Scientist: The binder covers a mostly helical surface of a Methanobrevibacter PIN domain protein, where hydrophobic side chains lie among charged and polar ones.

The target is: MMNKIFIDTSFIIPIFKKNDKSRLIIEKNKDILFENECYISNGVLNEVITVVMMKTKNIKLTEKAYYFLNDNFNIINEFEIEKYNDRVFTLFKKYNEKNYKASFIDCSSIIIVNNLDLDYVVSLDKFFNKFKEIELLKLE

The starting nanobody is: EVQLVESGGGLVQPGRSLTLSCAASGFTVSRYENGWYRQAPGKQRELVAAIMDVLIRYADSVKGRFTISRDNAKNSIYLQMNSLRPEDTALYYCAALRKGHNIEYWGQGTQVTVSS

This is the structural model for those sequences.
């Protein structure tokens, strides 16, 4: 039985940035992408494309990143979630009032995962370990 | 009509090489995860190699001996099999998968037999 996994930007960027410090971790764990149903949001797509282009200044490599995501991942339309922005901001406000230093996109990912009953988040960002509402997939 | 057609199988001696080919029609291979799978008599079908654009995965038993590749211009997928062993004997299937959409396209298979 395949799990449904949400892939965070931090796991994707090192695939396309040659000198990224996290590249070894990605190489050790890439099989997760073959073994599971992979999901991203439009927010993650936007962030990956922007960051790859900004950091590499290479449109050809950025094009590869776009088609890799577009052709191999299930891209969620998060705006179909009822009151999506309000729900994400409410969570963002709650966590930052408690000094969790949550980004808006991290809170977006949590709302999406819970609304769609996805099984795990895959991320290099240890921030996701602070949330019992989601399960962060263990990487080795 | 969607179709995957494998070719290149045969009877070969241990230590020799074969190249399997998979020609796809009715869809574009590069928009799918592609793979080679094999099934020996009395065993379950197992992954041999898979390609997801820039990412490639091999079964441990074939690492260093087999190479998957894809030629998008020919809409084809290949498996180069070197240093063949008797335990590589199986029916080899080409597949195109789009997980999350429950789309699986399979070929009919090509037989590889490694024997003296």
């Amino acid at each position: 039985m395949m799990n449904k996994i949400f892939i965070d930007t931090s796991f994707i960027i090192p695939i396309f940035k040659k000198n990224d410090k996290s590249r070894l971790i990605i190489e050790k764990n890439k099989d997760i992408l073959f073994e599971n149903e992979c999901y991203i949001s439009n927010g993650v797509l936007n962030e990956v494309i922007t960051v790859v282009m900004m950091k590499t200044k290479n449109i050809k490599l950025t094009e590869k990143a776009y088609y890799f995501l577009n052709d191999n991942f299930n891209i969620i339309n998060e705006f179909e979630i009822e009151k999506y922005n309000d729900r994400v901001f409410t969570l963002f406000k709650k966590y930052n009032e408690k000094n969790y230093k949550a980004s808006f996109i991290d809170c977006s990912s949590i709302i999406i995962v819970n609304n769609l009953d996805l099984d795990y988040v895959v991320s290099l960002d240890k921030f996701f370990n602070k949330f019992k509402e989601i399960e962060l997939l263990k990487l080795e | 009509e969607v179709q995957l057609v494998e070719s290149g199988g045969g009877l070969v001696q241990p230590g020799r090489s074969l190249t399997l080919s998979c020609a796809a029609s009715g869809f574009t291979v590069s928009r799918y995860e592609n793979g080679w799978y094999r099934q020996a008599p009395g065993k379950q079908r197992e992954l041999v190699a898979a390609i997801m654009d820039v990412l490639i995965r091999y079964a441990d038993s074939v690492k260093g001996r087999f190479t998957i590749s894809r030629d998008n211009a020919k809409n084809s997928i290949y498996l180069q099999m070197n240093s063949l062993r008797p335990e590589d004997t199986a029916l080899y299937y080409c597949a195109a998968l789009r997980k999350g959409h429950n789309i699986e396209y399979w070929g009919q298979g090509t037989q590889v037999t490694v024997s003296s």

Colleague: All structures and binding outcomes here are computed, not measured. Numbering runs sequentially along each chain, without an antibody scheme.

Scientist: How would K99Y, in CDR3, change engagement with the target?

Colleague: It weakens predicted engagement. Tyrosine keeps the contact with target Met2, but hydrogen bonds to the target's Phe34 backbone and Asn74 disappear, which may explain the drop. The start remains the working design.

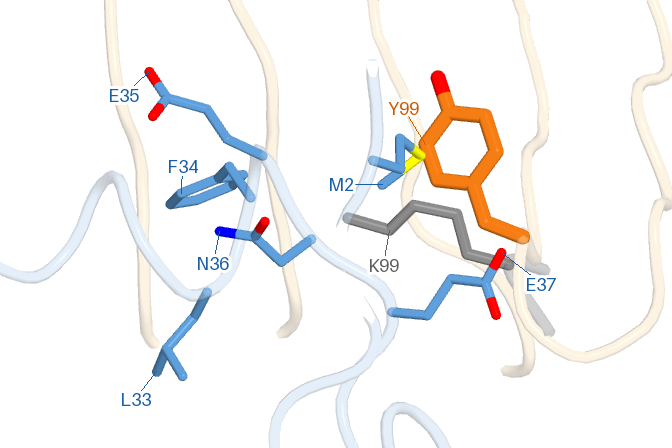
K99Y near target Met2 and Phe34, with the old side chain gray, the new one orange and target residues blue. Here and below, any dashes link polar atoms that lie close in one sampled model; the description keeps to bonds found in a majority of the models.

Scientist: How does G100P, next door, affect the thermodynamic favourability of binding?

Colleague: Predicted favourability goes up, and this becomes the working design. Glycine only grazes the target, whereas proline rests against its Asn72, Phe73 and Asn74 and may stiffen the loop. Binder Arg31 and Arg98 gain contacts, while Val54 and Lys99 lose some.

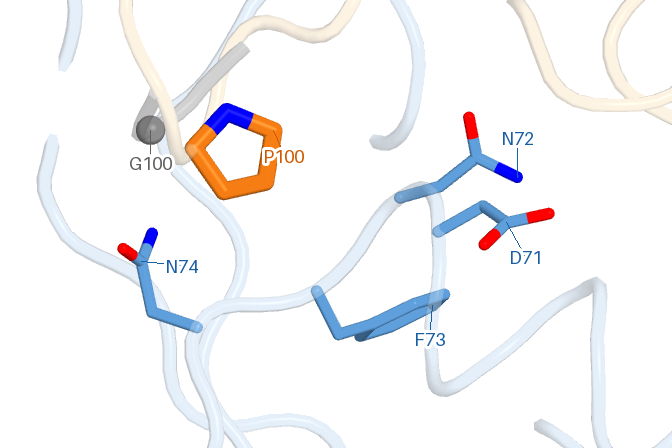
G100P beside target Asn72, Phe73 and Asn74, with the old binder laid onto the new pose.

Scientist: Do E33Q in CDR1 and L55D in CDR2 together strengthen or weaken the complex?

Colleague: They greatly weaken it in the prediction, leaving no reliable placement for the binder. Both original residues touch target Phe34, and Leu55 also meets target Ile15 and Phe68. Burying a charge there is probably costly, but neither mutation is tested alone.

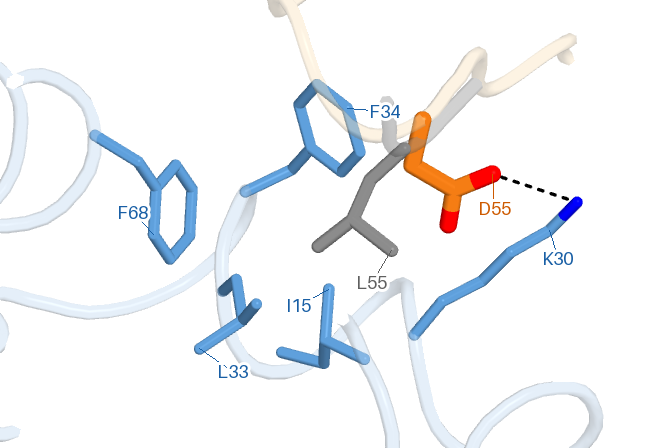
L55D among target Ile15, Phe34 and Phe68.

Scientist: Would the nanobody be a better or a poorer binder with R98S, in CDR3?

Colleague: About the same, as modelled, so Arg98 stays. Serine gives up the salt bridge to target Asp71, while binder Val54 and Lys99 regain contacts. That bridge appears dispensable.

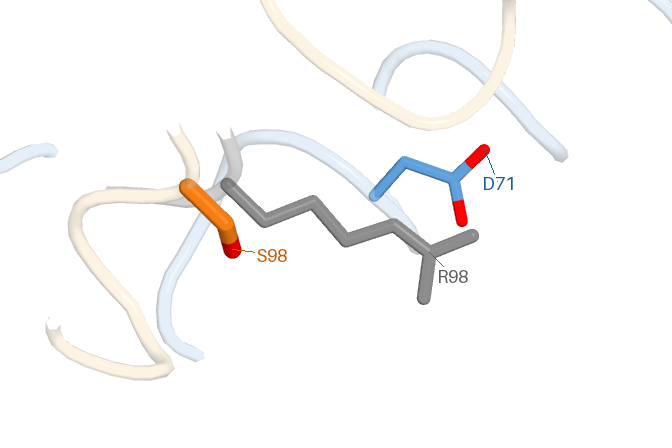
R98S beside target Asp71.

Scientist: How would Y32F in CDR1 with R57K in CDR2 change engagement?

Colleague: They strengthen predicted engagement, and both join the working design. Position 32 has no steady target contact either way. Lys57 keeps arginine's salt bridge to target Glu35 but loses the one to Asp31. The contacts don't explain the gain, and neither mutation can take sole credit.

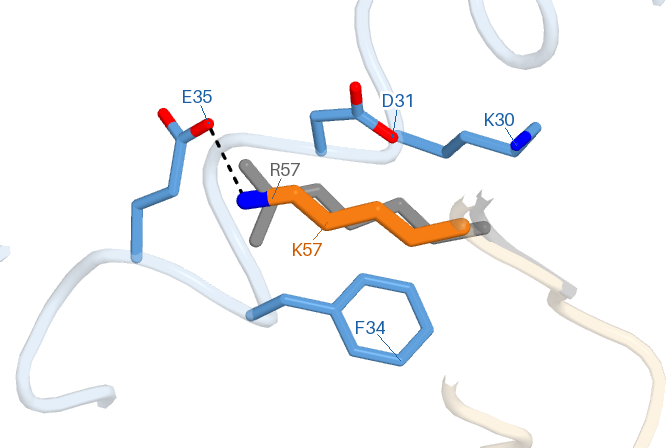
R57K near target Asp31, Phe34 and Glu35.

Scientist: What does A50F, in CDR2, do to the favourability of binding?

Colleague: Computed favourability goes down. Both side chains touch target Phe34, but binder Glu33 loses its contact with that ring, and binder Asp53 loses a salt bridge to target Lys64. The added bulk may crowd the interface.

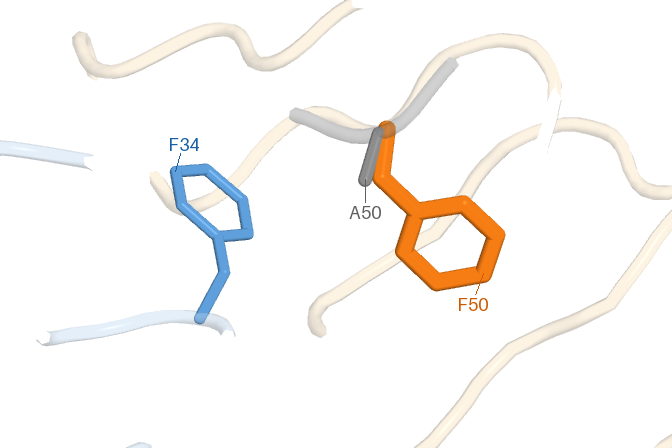
A50F beside target Phe34.

Scientist: Does M52I, also in CDR2, strengthen or weaken the complex?

Colleague: It sharply weakens the modelled complex. Met52 lies against target Leu33, Phe34, Phe68 and Asn72. The shorter, branched isoleucine misses Leu33, and binder Glu33 and Asp53 lose packing too, suggesting that reach and shape matter.

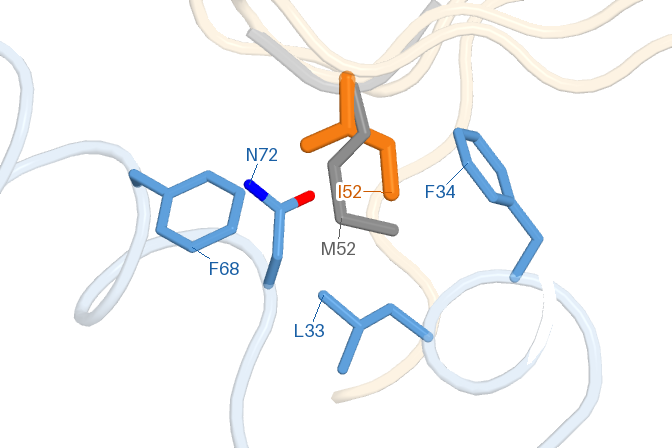
M52I among target Leu33, Phe34, Phe68 and Asn72.

Scientist: Would a CDR2 mutant with A50Y and V54M bind better or worse?

Colleague: Far worse, by prediction. Met54 reaches target Ile15 and Phe16, where valine makes little contact, and Tyr50 still touches target Phe34, but binder Leu55 loses target Lys30. Crowding at 50 would fit A50F, though either mutation could contribute.

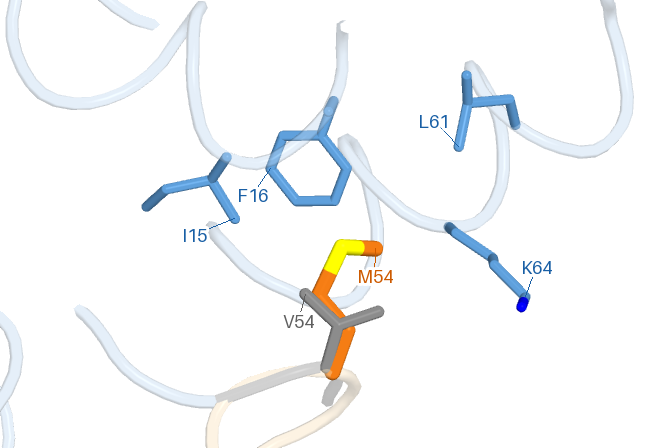
V54M near target Ile15, Phe16 and Lys64.

Scientist: How would M52P change engagement?

Colleague: Predicted engagement is far weaker, with no trustworthy bound arrangement. Proline lacks methionine's reach toward target Leu33 and may also distort CDR2.

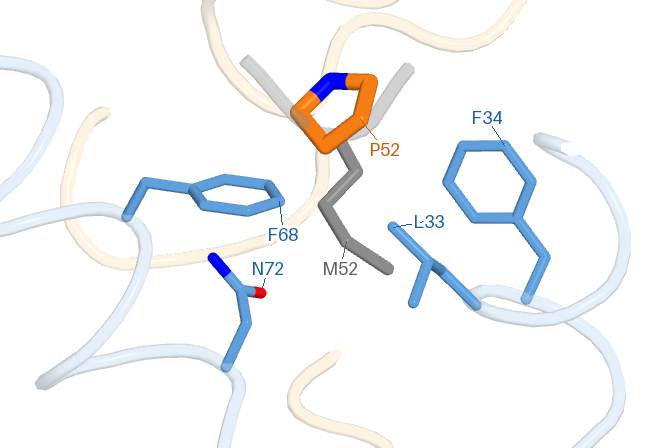
M52P with target Leu33, Phe34, Phe68 and Asn72.

Scientist: How does K99N affect the favourability of binding?

Colleague: It falls steeply in the prediction. Asparagine only brushes target Met2 and Asn36 and loses lysine's hydrogen bond to the target's Phe34 backbone. Tyrosine loses that bond too, so it probably matters.

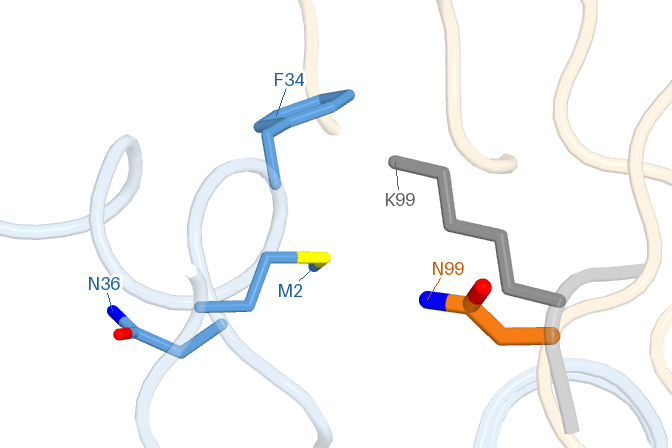
K99N near target Met2, Phe34 and Asn36.

Scientist: Does R31N, in CDR1, strengthen or weaken the complex?

Colleague: It weakens the predicted complex. Arg31 lies against target Tyr67 and forms a salt bridge with Asp71. Asparagine hardly reaches Asp71, so both length and charge seem useful.

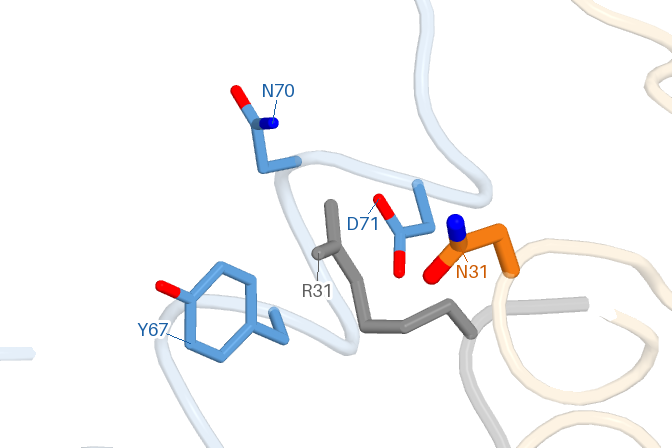
R31N near target Tyr67 and Asp71.

Scientist: Would M52L improve or worsen the nanobody's hold on the target?

Colleague: It worsens the computed hold, though less severely than isoleucine. Leucine retains target Phe34, Phe68 and Asn72 but also misses Leu33. Being hydrophobic is apparently not enough.

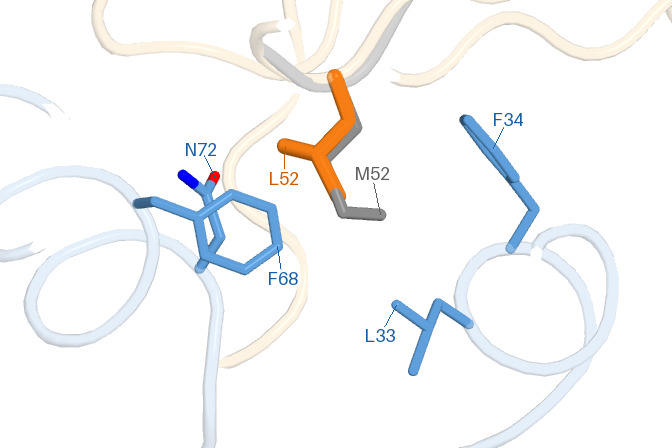
M52L among target Leu33, Phe34, Phe68 and Asn72.

Scientist: How would R98Y change engagement?

Colleague: Predicted engagement is about the same, so the working design keeps arginine. Tyrosine trades the salt bridge with target Asp71 for a hydrogen bond and packing. Together with serine, this suggests a tolerant position.

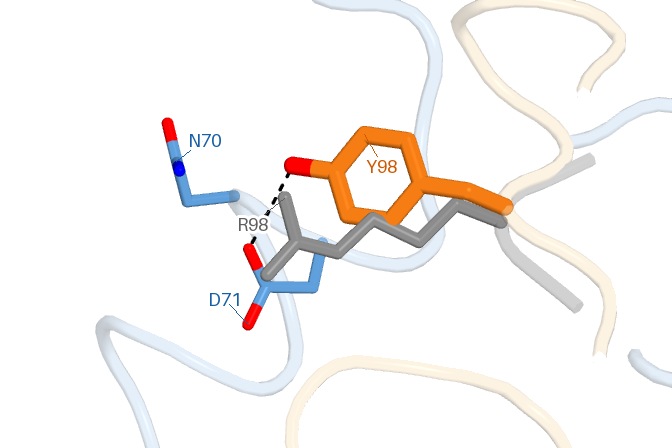
R98Y beside target Asn70 and Asp71.

Scientist: What happens to the favourability of binding with M52Y?

Colleague: Computed favourability drops a long way. Tyrosine adds a hydrogen bond to the target's Asn72 backbone but loses Leu33, and binder Arg31 and Asp53 lose contacts. A rigid ring probably fits poorly where methionine can bend.

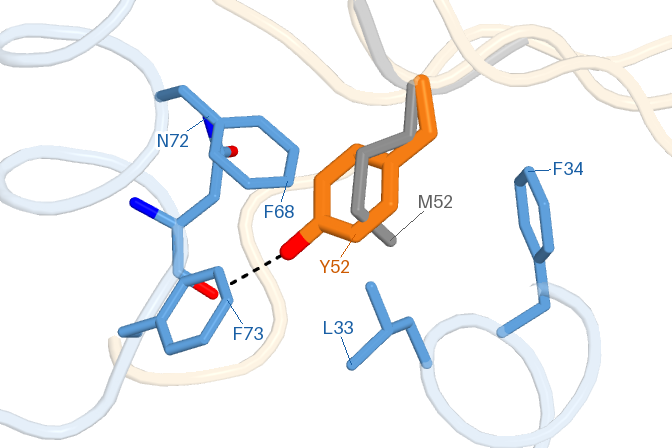
M52Y among target Leu33, Phe34, Phe68 and Asn72.

Scientist: Does P100H strengthen or weaken the complex?

Colleague: It weakens the modelled complex. Histidine touches target Asn72, Phe73 and Asn74 as proline does, so those contacts don't explain it. Binder Asp53 loses its salt bridge, and the loop may miss proline's rigidity.

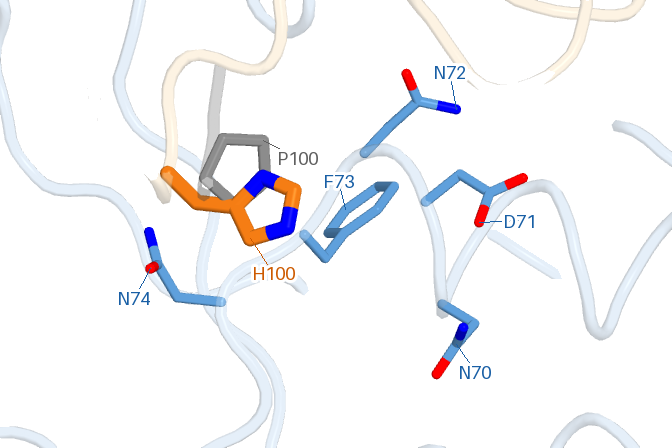
P100H beside target Asn72, Phe73 and Asn74.

Scientist: Would a mutant carrying A50M and K57R be worse at binding the target, or better?

Colleague: Worse, the prediction says. Arginine restores the salt bridge to target Asp31, binder Lys99 gains hydrogen bonds, and Met50 still touches target Phe34, so the contacts offer no clear cause. Bulk at 50 is again plausible, but the mutations aren't separated.

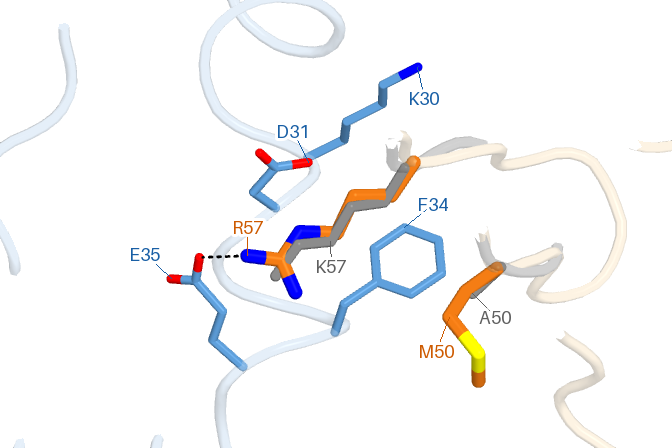
K57R and A50M near target Asp31, Phe34 and Glu35.

Scientist: How would P100S change engagement?

Colleague: It greatly weakens predicted engagement. Serine keeps target Phe73 and Asn74 but loses Asn72, and binder Asp53 again loses its bridge. Less packing and a looser loop could both contribute.

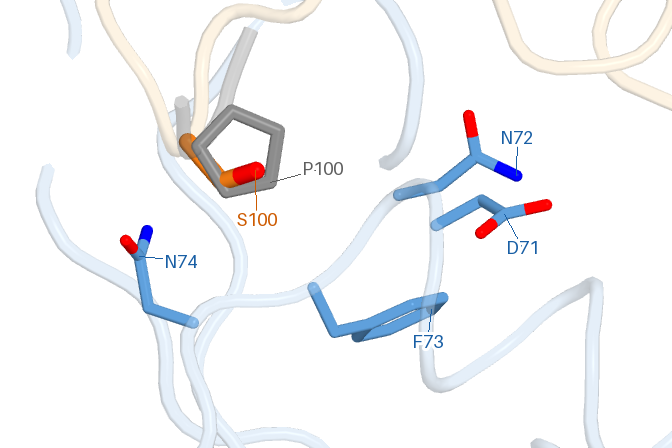
P100S beside target Asn72, Phe73 and Asn74.

Scientist: How does D53N, in CDR2, affect the favourability of binding?

Colleague: Predicted favourability goes up, and the mutation is kept. Asparagine still touches target Phe68 and replaces the salt bridge to target Lys64 with a hydrogen bond to that residue's backbone. Binder Val54 regains target Phe16. A neutral amide may suit this hydrophobic edge better, which also cautions against blaming earlier setbacks on the lost bridge alone.

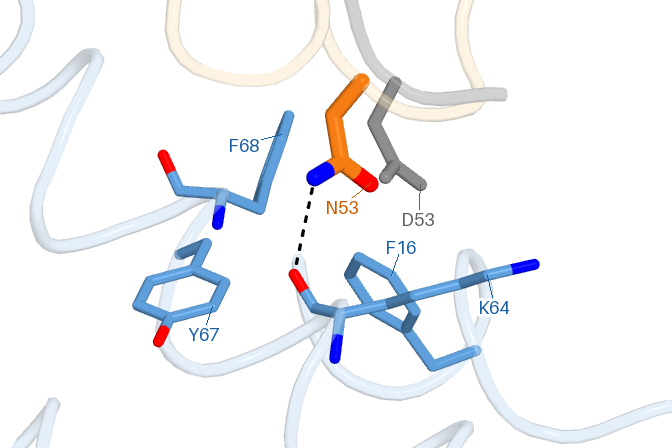
D53N near target Phe16, Lys64 and Phe68.

Scientist: Which design is best overall?

Colleague: The one carrying Y32F, D53N, R57K and G100P, predicted to bind far better than the start, with a confidently modelled interface.

Its sequence is: EVQLVESGGGLVQPGRSLTLSCAASGFTVSRFENGWYRQAPGKQRELVAAIMNVLIKYADSVKGRFTISRDNAKNSIYLQMNSLRPEDTALYYCAALRKPHNIEYWGQGTQVTVSS

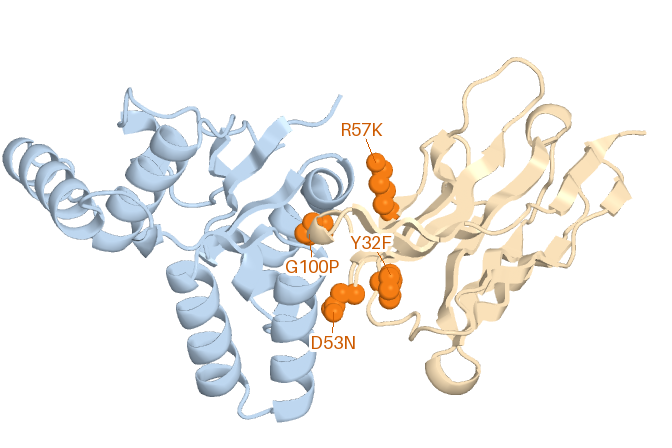
The whole final complex, with the target pale blue, the binder pale orange and side chains that differ from the start as orange spheres.

Scientist: So what does this target want from a binder?

Colleague: The predictions favour hydrophobic CDR2 side chains over target Phe34 and Phe68, above all the binder's flexible Met52, which also reaches target Leu33, with binder Leu55 alongside. In CDR3 they favour Pro100 against target Asn72 through Asn74, and Lys99 reaching the target's Phe34 backbone.

Around that core they favour the binder's long, positive Arg31 by target Asp71 and a neutral amide at 53. Binder Lys57 pairs with target Glu35, though its benefit is seen only alongside Y32F. Position 98 tolerates both replacements tried.

They argue against replacing binder Met52, Lys99 or Pro100, against bulk in place of Ala50 and, less certainly, against a negative charge at 55. Extra contacts alone do not ensure better predicted binding.